Mutations in a minibinder against a caenogastropod C1q domain-containing protein

The target was a C1q domain-containing protein from Caenogastropoda, and the sequence used may represent one domain of it. Its site was a largely hydrophobic face of β-strands bordered by loops. No binding was measured; every structure and outcome described here was computed by a predictive model.

Target sequence: MGLCGSLNRPLVKSPSRSRRSDDVDPLTAVVNQLSQEVLQLKTSLAALEASQARLAGSQTMSVSFTVHFSKADVVGLGTDQILVFDVARNNIGNGYNTGTGFFTAPVAGSYVFFLGMQRHGDDESTFIASIVKGTTTIGVAEAGYSPFEHGSMLVTTHLERGDTVCVKASHGTTVYGGMSTVFSGFLLHQN

Starting binder, 65 residues: MKKTKREENEGKYPQVLQFLGEMVEMLKSGELSEEEFQKFAEKFNKTKSPQSSLEAAKEVLEKLQ

Computed backbone of the complex, before any changes:
């Protein structure tokens, strides 16, 4: 039991302070090594904490939305007009704003977007709308003449936190509302 | 009475979205690969109706059984 309570016993003897400083005192050498080990432990702890923060940030946050129009007929749409889907069937993560028509990514990640449309059968023109990330078109859907009055587009894209996605009318003025024209998005992978 | 086009559609896009939601969960779990999803997306984007979109989605899910 003579080793119990002897912390750094080989270092209890005070080093001779009269020694040339080219050779580090045994106590100073131990202090330096312990200091380096503490630094390495602090570095490892910081790396572990960063890894845990990344894991927690990558844990499955649920982000999705499905939005549509309240009106049965959506008319008077202009070129480059943002389609404001004013009814949320769901809006998990609250990324879609039914007042502005923008989805704002609450977390960085890979997302899937779906646009499905049915044009008004009485119109003489096709209806074309684009899924737009910021100012970049990432998908185009066209609802054509009968029997192809439907158009849809499914795209994936990476978004940073705060990036926006919307749907813009490109051609035509009228679509059916309700669930005949829908916009939906899903977070696939958070990064 | 002829309100069938809108009623017909309102039943079909929800079903398409249900199957898309299932594929998203399978992508997250690894049961569906990104390559398989890209093949599906290419086929899906060529469909001209919600019904053919549904059939494309069902075909993918059945193969992964």

In the starting design, the binder's second helix ran along the strands, from Tyr13 beside target Phe114 to Lys28 beside target Leu188. The third helix covered the area around target Leu154, and the first reached target Asp73 and His150. Each variant carried mutations in the binder and was compared with the reference, meaning the best design up to that point.

The Leu17→Pro/Phe37→Glu variant was predicted to bind far less avidly than the reference. Binder Leu17 in the second helix had rested on target Phe114, and Phe37 in the third on target Val112 and Thr156, but the variant could not be placed reliably. Proline may have disrupted the helix, and glutamate may have brought a charge onto a nonpolar patch; their effects could not be separated.

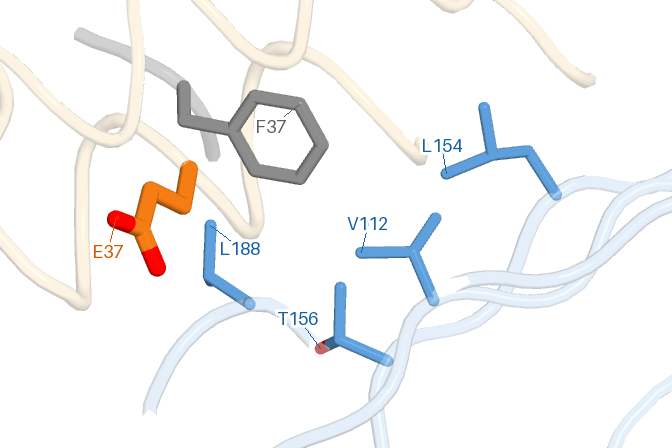
Phe37→Glu near target Val112, Leu154, Thr156 and Leu188, with the old side chain gray, the new one orange and target residues blue. The close-ups each come from a single predicted structure, whose polar contacts are dashed; the text follows the consensus of the predictions, so the two can differ.

The binder bearing Glu10→Tyr was expected to stick about as well as the reference, and the mutation was not kept. This loop position exchanged its contact with target Met179 for a glancing one with Ser180, so the aromatic ring apparently found little surface to cover.

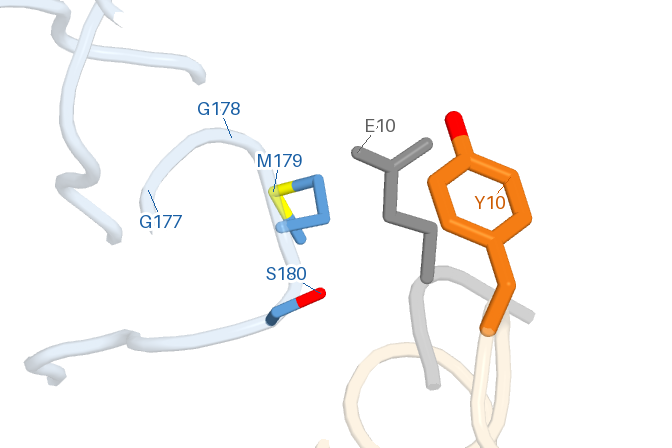
Glu10→Tyr beside target Gly177, Gly178, Met179 and Ser180.

With Asn9→Gln/Tyr13→Asp installed, the design was modelled as a far inferior binder. Asn9 in the first helix had hydrogen-bonded to target His150. Binder Tyr13 had lain against target Phe114, Gly116, Met117, Ser180 and Val182, with a hydrogen bond to the Met117 backbone. No dependable binding arrangement emerged for the variant. Replacing a well-surrounded ring with a short, charged group seemed the likelier cause, although neither mutation was tested alone.

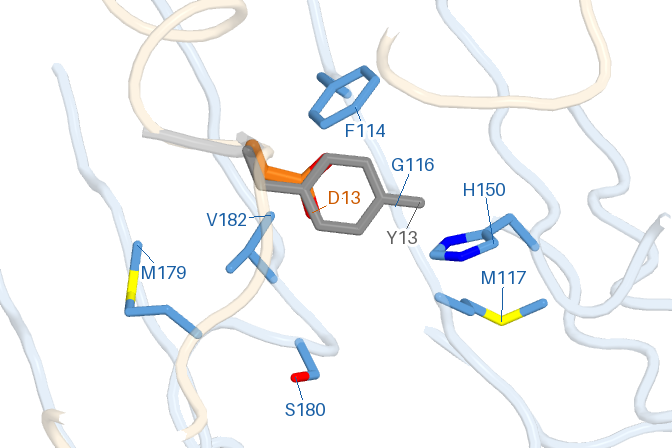
Tyr13→Asp, with the variant laid onto the earlier design's pose, near target Phe114, Gly116, Met117 and Val182.

The Leu20→Gln variant was likely to bind much less avidly than the reference. In the middle of the second helix, leucine had bridged target Phe114 and Leu154, whereas glutamine reached only Phe114. Binder Asn9 also lost target His150, and binder Val24 lost target Leu188. An amide is costly to bury without hydrogen-bond partners, which probably made it a poor match for this hydrophobic patch.

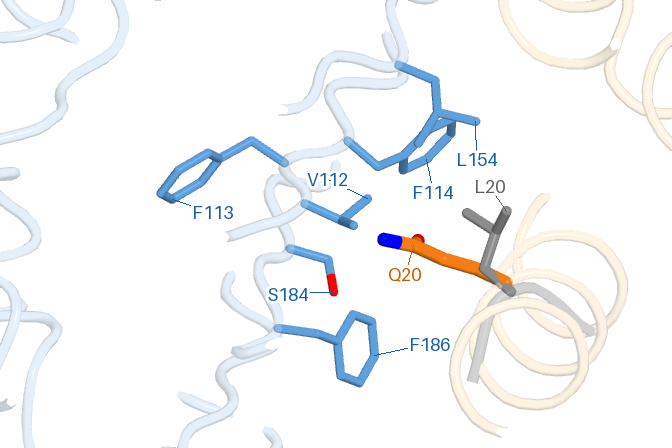
Leu20→Gln among target Val112, Phe114, Leu154 and Phe186.

The binder bearing Phe37→Gln was predicted to stick worse than the reference. Glutamine stayed against target Thr156 and reached Leu188, but gave up Val112. New contacts from binder Leu17 and Leu20 did not compensate, suggesting that the ring's nonpolar cover over target Val112 mattered.

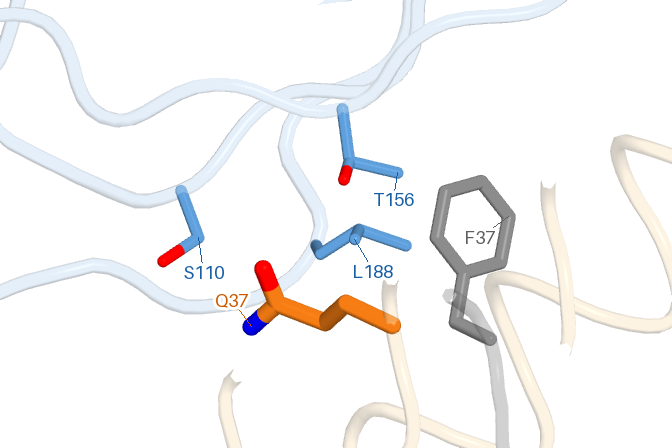
Phe37→Gln, with the old binder laid onto the new pose, near target Ser110, Thr156 and Leu188.

With Glu10→His/Ala41→Trp installed, the design was computed to be an inferior binder. Histidine lost the glutamate's contact with target Met179 and only grazed Ser180. In the third helix, Ala41 had scarcely reached target Leu154, while tryptophan lay against Leu154 and Val155 and hydrogen-bonded to the Leu154 backbone. Elsewhere, binder Arg6 left target Ala72. The tryptophan's added contacts did not secure a gain, and the decline could not be assigned to either mutation.

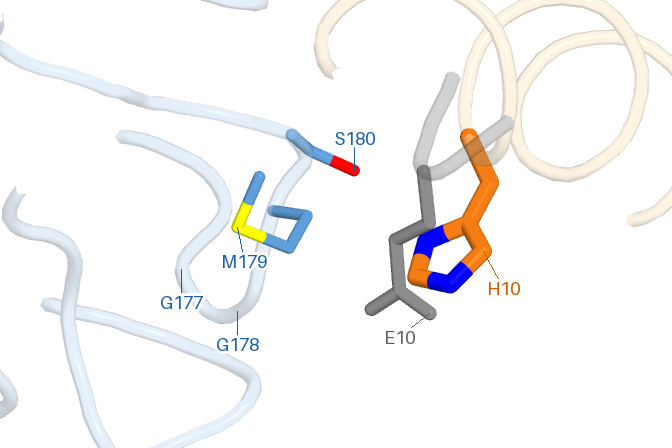
Glu10→His beside target Gly177, Gly178, Met179 and Ser180.

The Leu20→Phe/Asn45→Gln variant was expected to bind far less avidly than the reference. Phenylalanine retained the leucine's contacts with target Phe114 and Leu154 and added Phe186. Gln45, in the third helix, kept target Met153 and the hydrogen bond to the Leu154 backbone, but no longer nestled against Leu154. These modest changes did not explain so large a decline, though either larger side chain might have strained the fit.

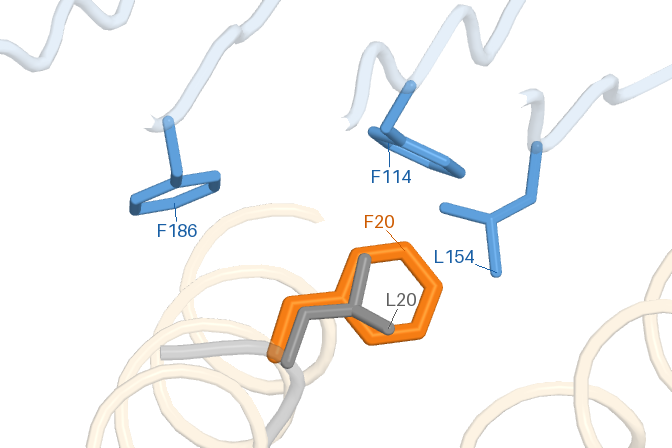
Leu20→Phe among target Phe114, Leu154 and Phe186.

The binder bearing Pro14→Ile was predicted to stick better than the reference and took its place. Near the start of the second helix, proline had contacted target Met179; isoleucine kept that contact and extended to Arg89. Binder Leu20 gained target Phe186, although the first helix lost contacts with target Ala72 and His150. The branched hydrophobic side chain may have filled this edge of the site better, or removing proline may have let the helix settle differently.

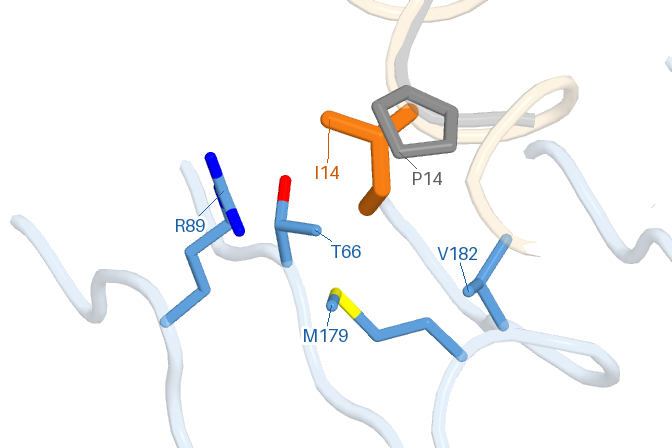
Pro14→Ile near target Thr66, Arg89, Met179 and Val182.

With Ser29→Asn installed, the design was modelled as a roughly equivalent binder, and serine was retained. Neither residue made a lasting target contact from this second-helix position, consistent with a polar exchange outside the interface.

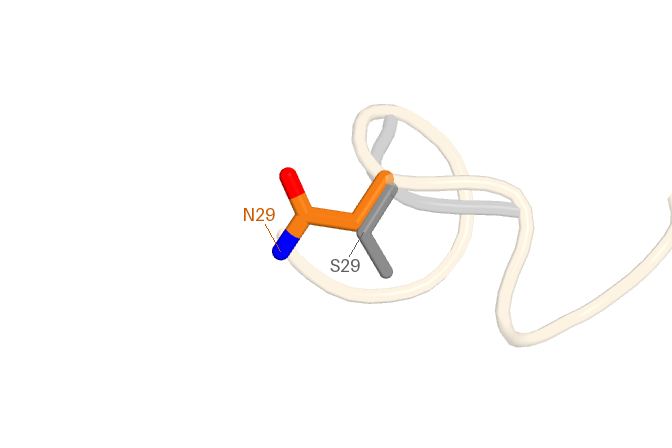
Ser29→Asn, with no target residue close enough to be drawn.

The Asn9→Asp variant was likely to bind about as well as the reference and was not carried forward. In the reference, binder Asn9 now only brushed target Gln118. Aspartate restored a hydrogen bond to target His150, and binder Arg6 regained target Ala72. The new bond may have done little more than replace interactions with water.

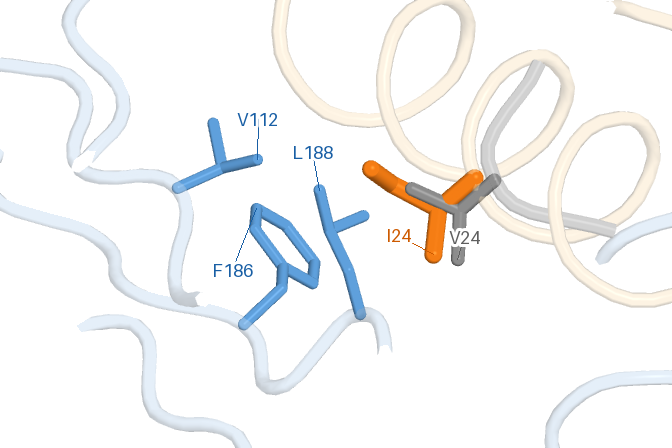
Val24→Ile, with the old binder laid onto the new pose, near target Val112, Phe186 and Leu188.

Ahead of that aspartate variant came the binder bearing Val24→Ile/Ser49→Met, which was expected to stick far worse than the same reference. Isoleucine in the second helix kept the valine's contacts with target Phe186 and Leu188 and added Val112. At binder loop position 49, methionine, like serine, only skimmed target His150. Crowding at position 24 was possible, but the contacts did not explain the loss or identify the mutation responsible.

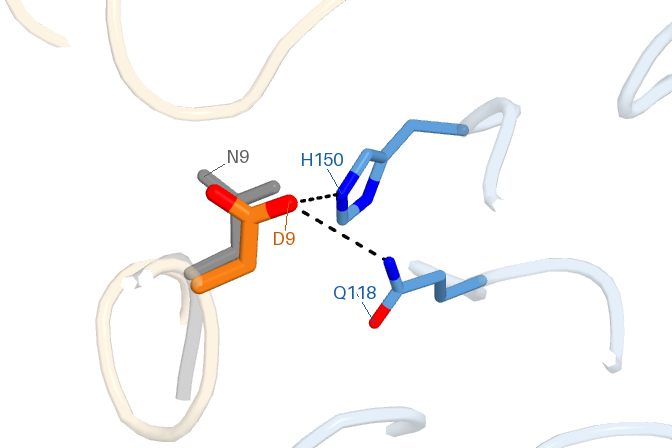
Asn9→Asp near target Gln118 and His150.

With Leu27→Met/Phe44→Leu installed, the design was predicted to be a superior binder and became the reference. Methionine in the second helix preserved the contact with target Leu188. Leu44 in the third helix still met target Phe114 and Leu154, and its backbone gained a hydrogen bond to target Ser152. Binder Ala41 also closed onto target Leu154, and binder Leu17 onto target Val182. The smaller residue at 44 may have let the helix sit closer, but the gain belonged to the pair.

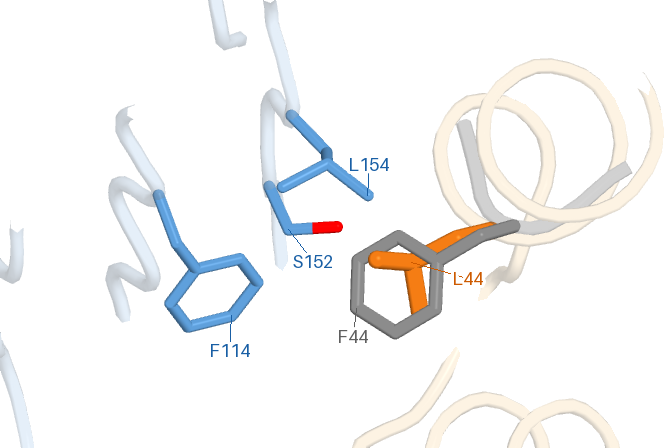
Phe44→Leu beside target Phe114, Ser152 and Leu154.

The Ser53→Asn variant was computed to bind about as avidly as the reference and was set aside. This fourth-helix position switched its hydrogen bond from target His150 to Ser152. Binder Tyr13 gained contacts with target Phe114 and Met117, while binder Asn9 and Glu10 lost hydrogen bonds to target Gln118 and Ser180, respectively. Gains and losses plausibly cancelled.

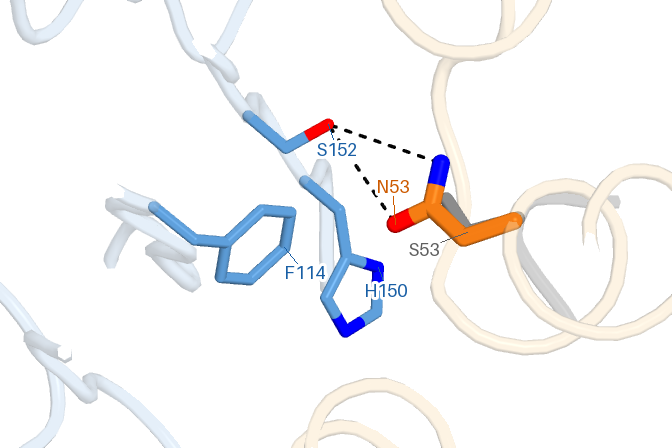
Ser53→Asn near target Phe114, His150 and Ser152.

The binder bearing Leu17→Met was expected to stick about as well as the reference, which stayed unchanged. Leucine had touched target Phe114 and Val182, and methionine added Thr66, Phe183 and Ser184. Meanwhile, binder Arg6 lost hydrogen bonds to target Gly177 and Ser180, and binder Asn9 exchanged target Gln118 for His150. Reaching more of the strands from position 17 brought no evident benefit.

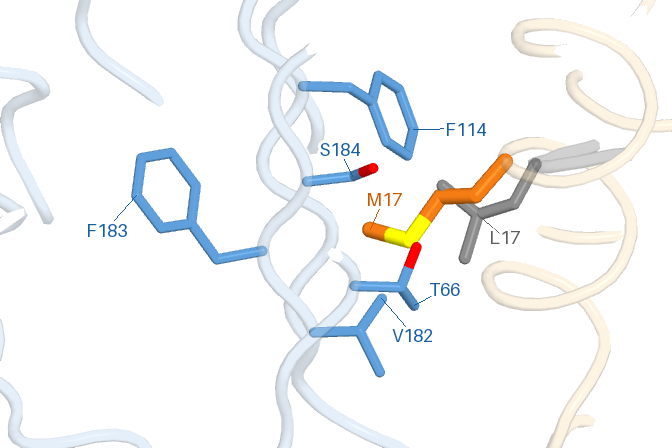
Leu17→Met among target Thr66, Phe114, Val182, Phe183 and Ser184.

With Leu17→Ala installed, the design was modelled as a superior binder and became the reference. Alanine gave up the leucine's contacts with target Phe114 and Val182, lying only at the fringe of Thr66, Ser184 and Phe186. Binder Gly11 gained a backbone-to-backbone hydrogen bond with target Met179, and binder Tyr13 met target Phe114. That ring contact, along with the same shifts at binder Arg6 and Asn9, had also appeared with methionine, but the Gly11 bond had not. A small residue may therefore have helped by letting the nearby binder loop approach the target.

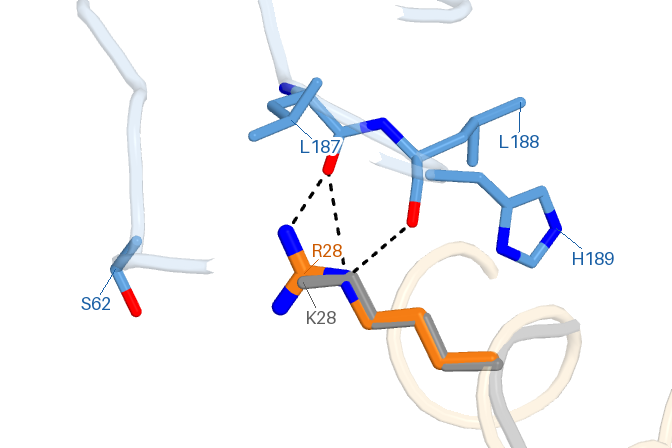
Lys28→Arg near target Ser62, Leu187, Leu188 and His189.

Just before alanine was tried, the Lys28→Arg variant had been predicted to bind about as well as the reference of the time, and it was not kept. Late in the second helix, lysine had leaned on target Leu188, whereas arginine hydrogen-bonded to the backbone of Leu187 and Leu188. This appeared to be an even trade at the rim of the site.

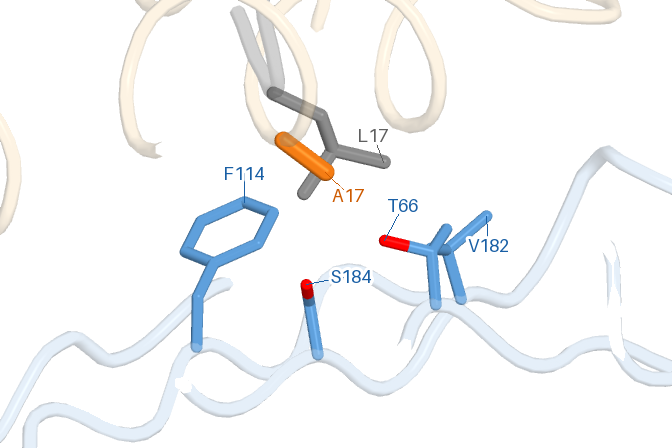
Leu17→Ala near target Thr66, Phe114, Val182 and Ser184.

The binder bearing Ile14→Val/Leu20→Ala was expected to stick about as well as the Ala17 reference, and neither mutation was kept. Valine held target Arg89 and Met179 but lost Val182, while alanine held target Phe186 but lost Phe114 and Leu154. Binder Ala17 now reached target Phe114, and binder Val24 reached target Val112, so neighbours may have compensated. This suggested that glutamine's earlier penalty at position 20 came from polarity more than lost contact, although the surrounding sequence differed.

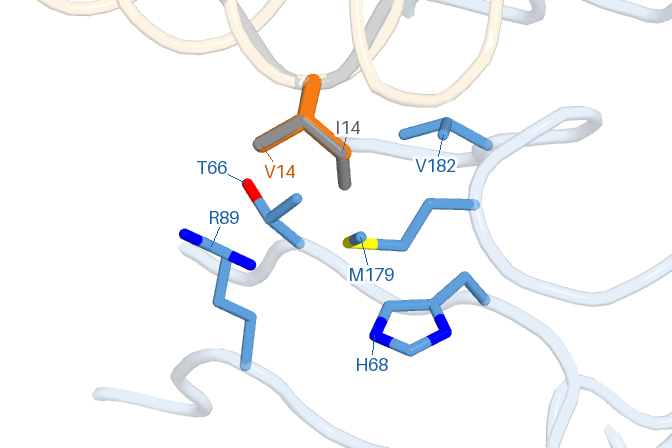
Ile14→Val near target Thr66, His68, Arg89, Met179 and Val182.

The best design overall carried Pro14→Ile/Leu17→Ala/Leu27→Met/Phe44→Leu. It was predicted to bind far better than the starting design, with a confidently modelled interface.

Final binder: MKKTKREENEGKYIQVAQFLGEMVEMMKSGELSEEEFQKFAEKLNKTKSPQSSLEAAKEVLEKLQ

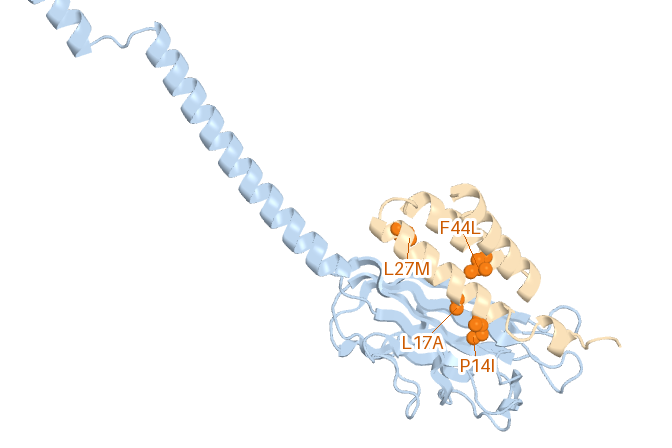
The whole final complex, with the target pale blue, the binder pale orange and the side chains that differ from the start as orange spheres.

The predictions favored a close-fitting nonpolar face over target Phe114, Leu154 and Phe186. On the binder, this meant aromatic Tyr13 beside target Phe114 and Gly116, aromatic Phe37 over target Val112, and branched Ile14 against target Arg89 and Met179. Binder Leu20, Val24, Met27 and Leu44 completed the face, the latter two supported only as a pair. Position 17 did best with alanine, and position 20 tolerated alanine alongside Val14. Around this core, binder Arg6 formed a salt bridge with target Asp73, and binder Gly11 and Asn45 hydrogen-bonded to the backbone of target Met179 and Leu154, respectively.

The predictions disfavored glutamine at binder positions 20 and 37. Acidic residues at 13 or 37, proline at 17, and extra bulk at 20, 24 or 41 also appeared in poorer variants, though always with a second mutation. Polar exchanges at the rim made little difference, and added contacts alone were a poor guide to predicted binding.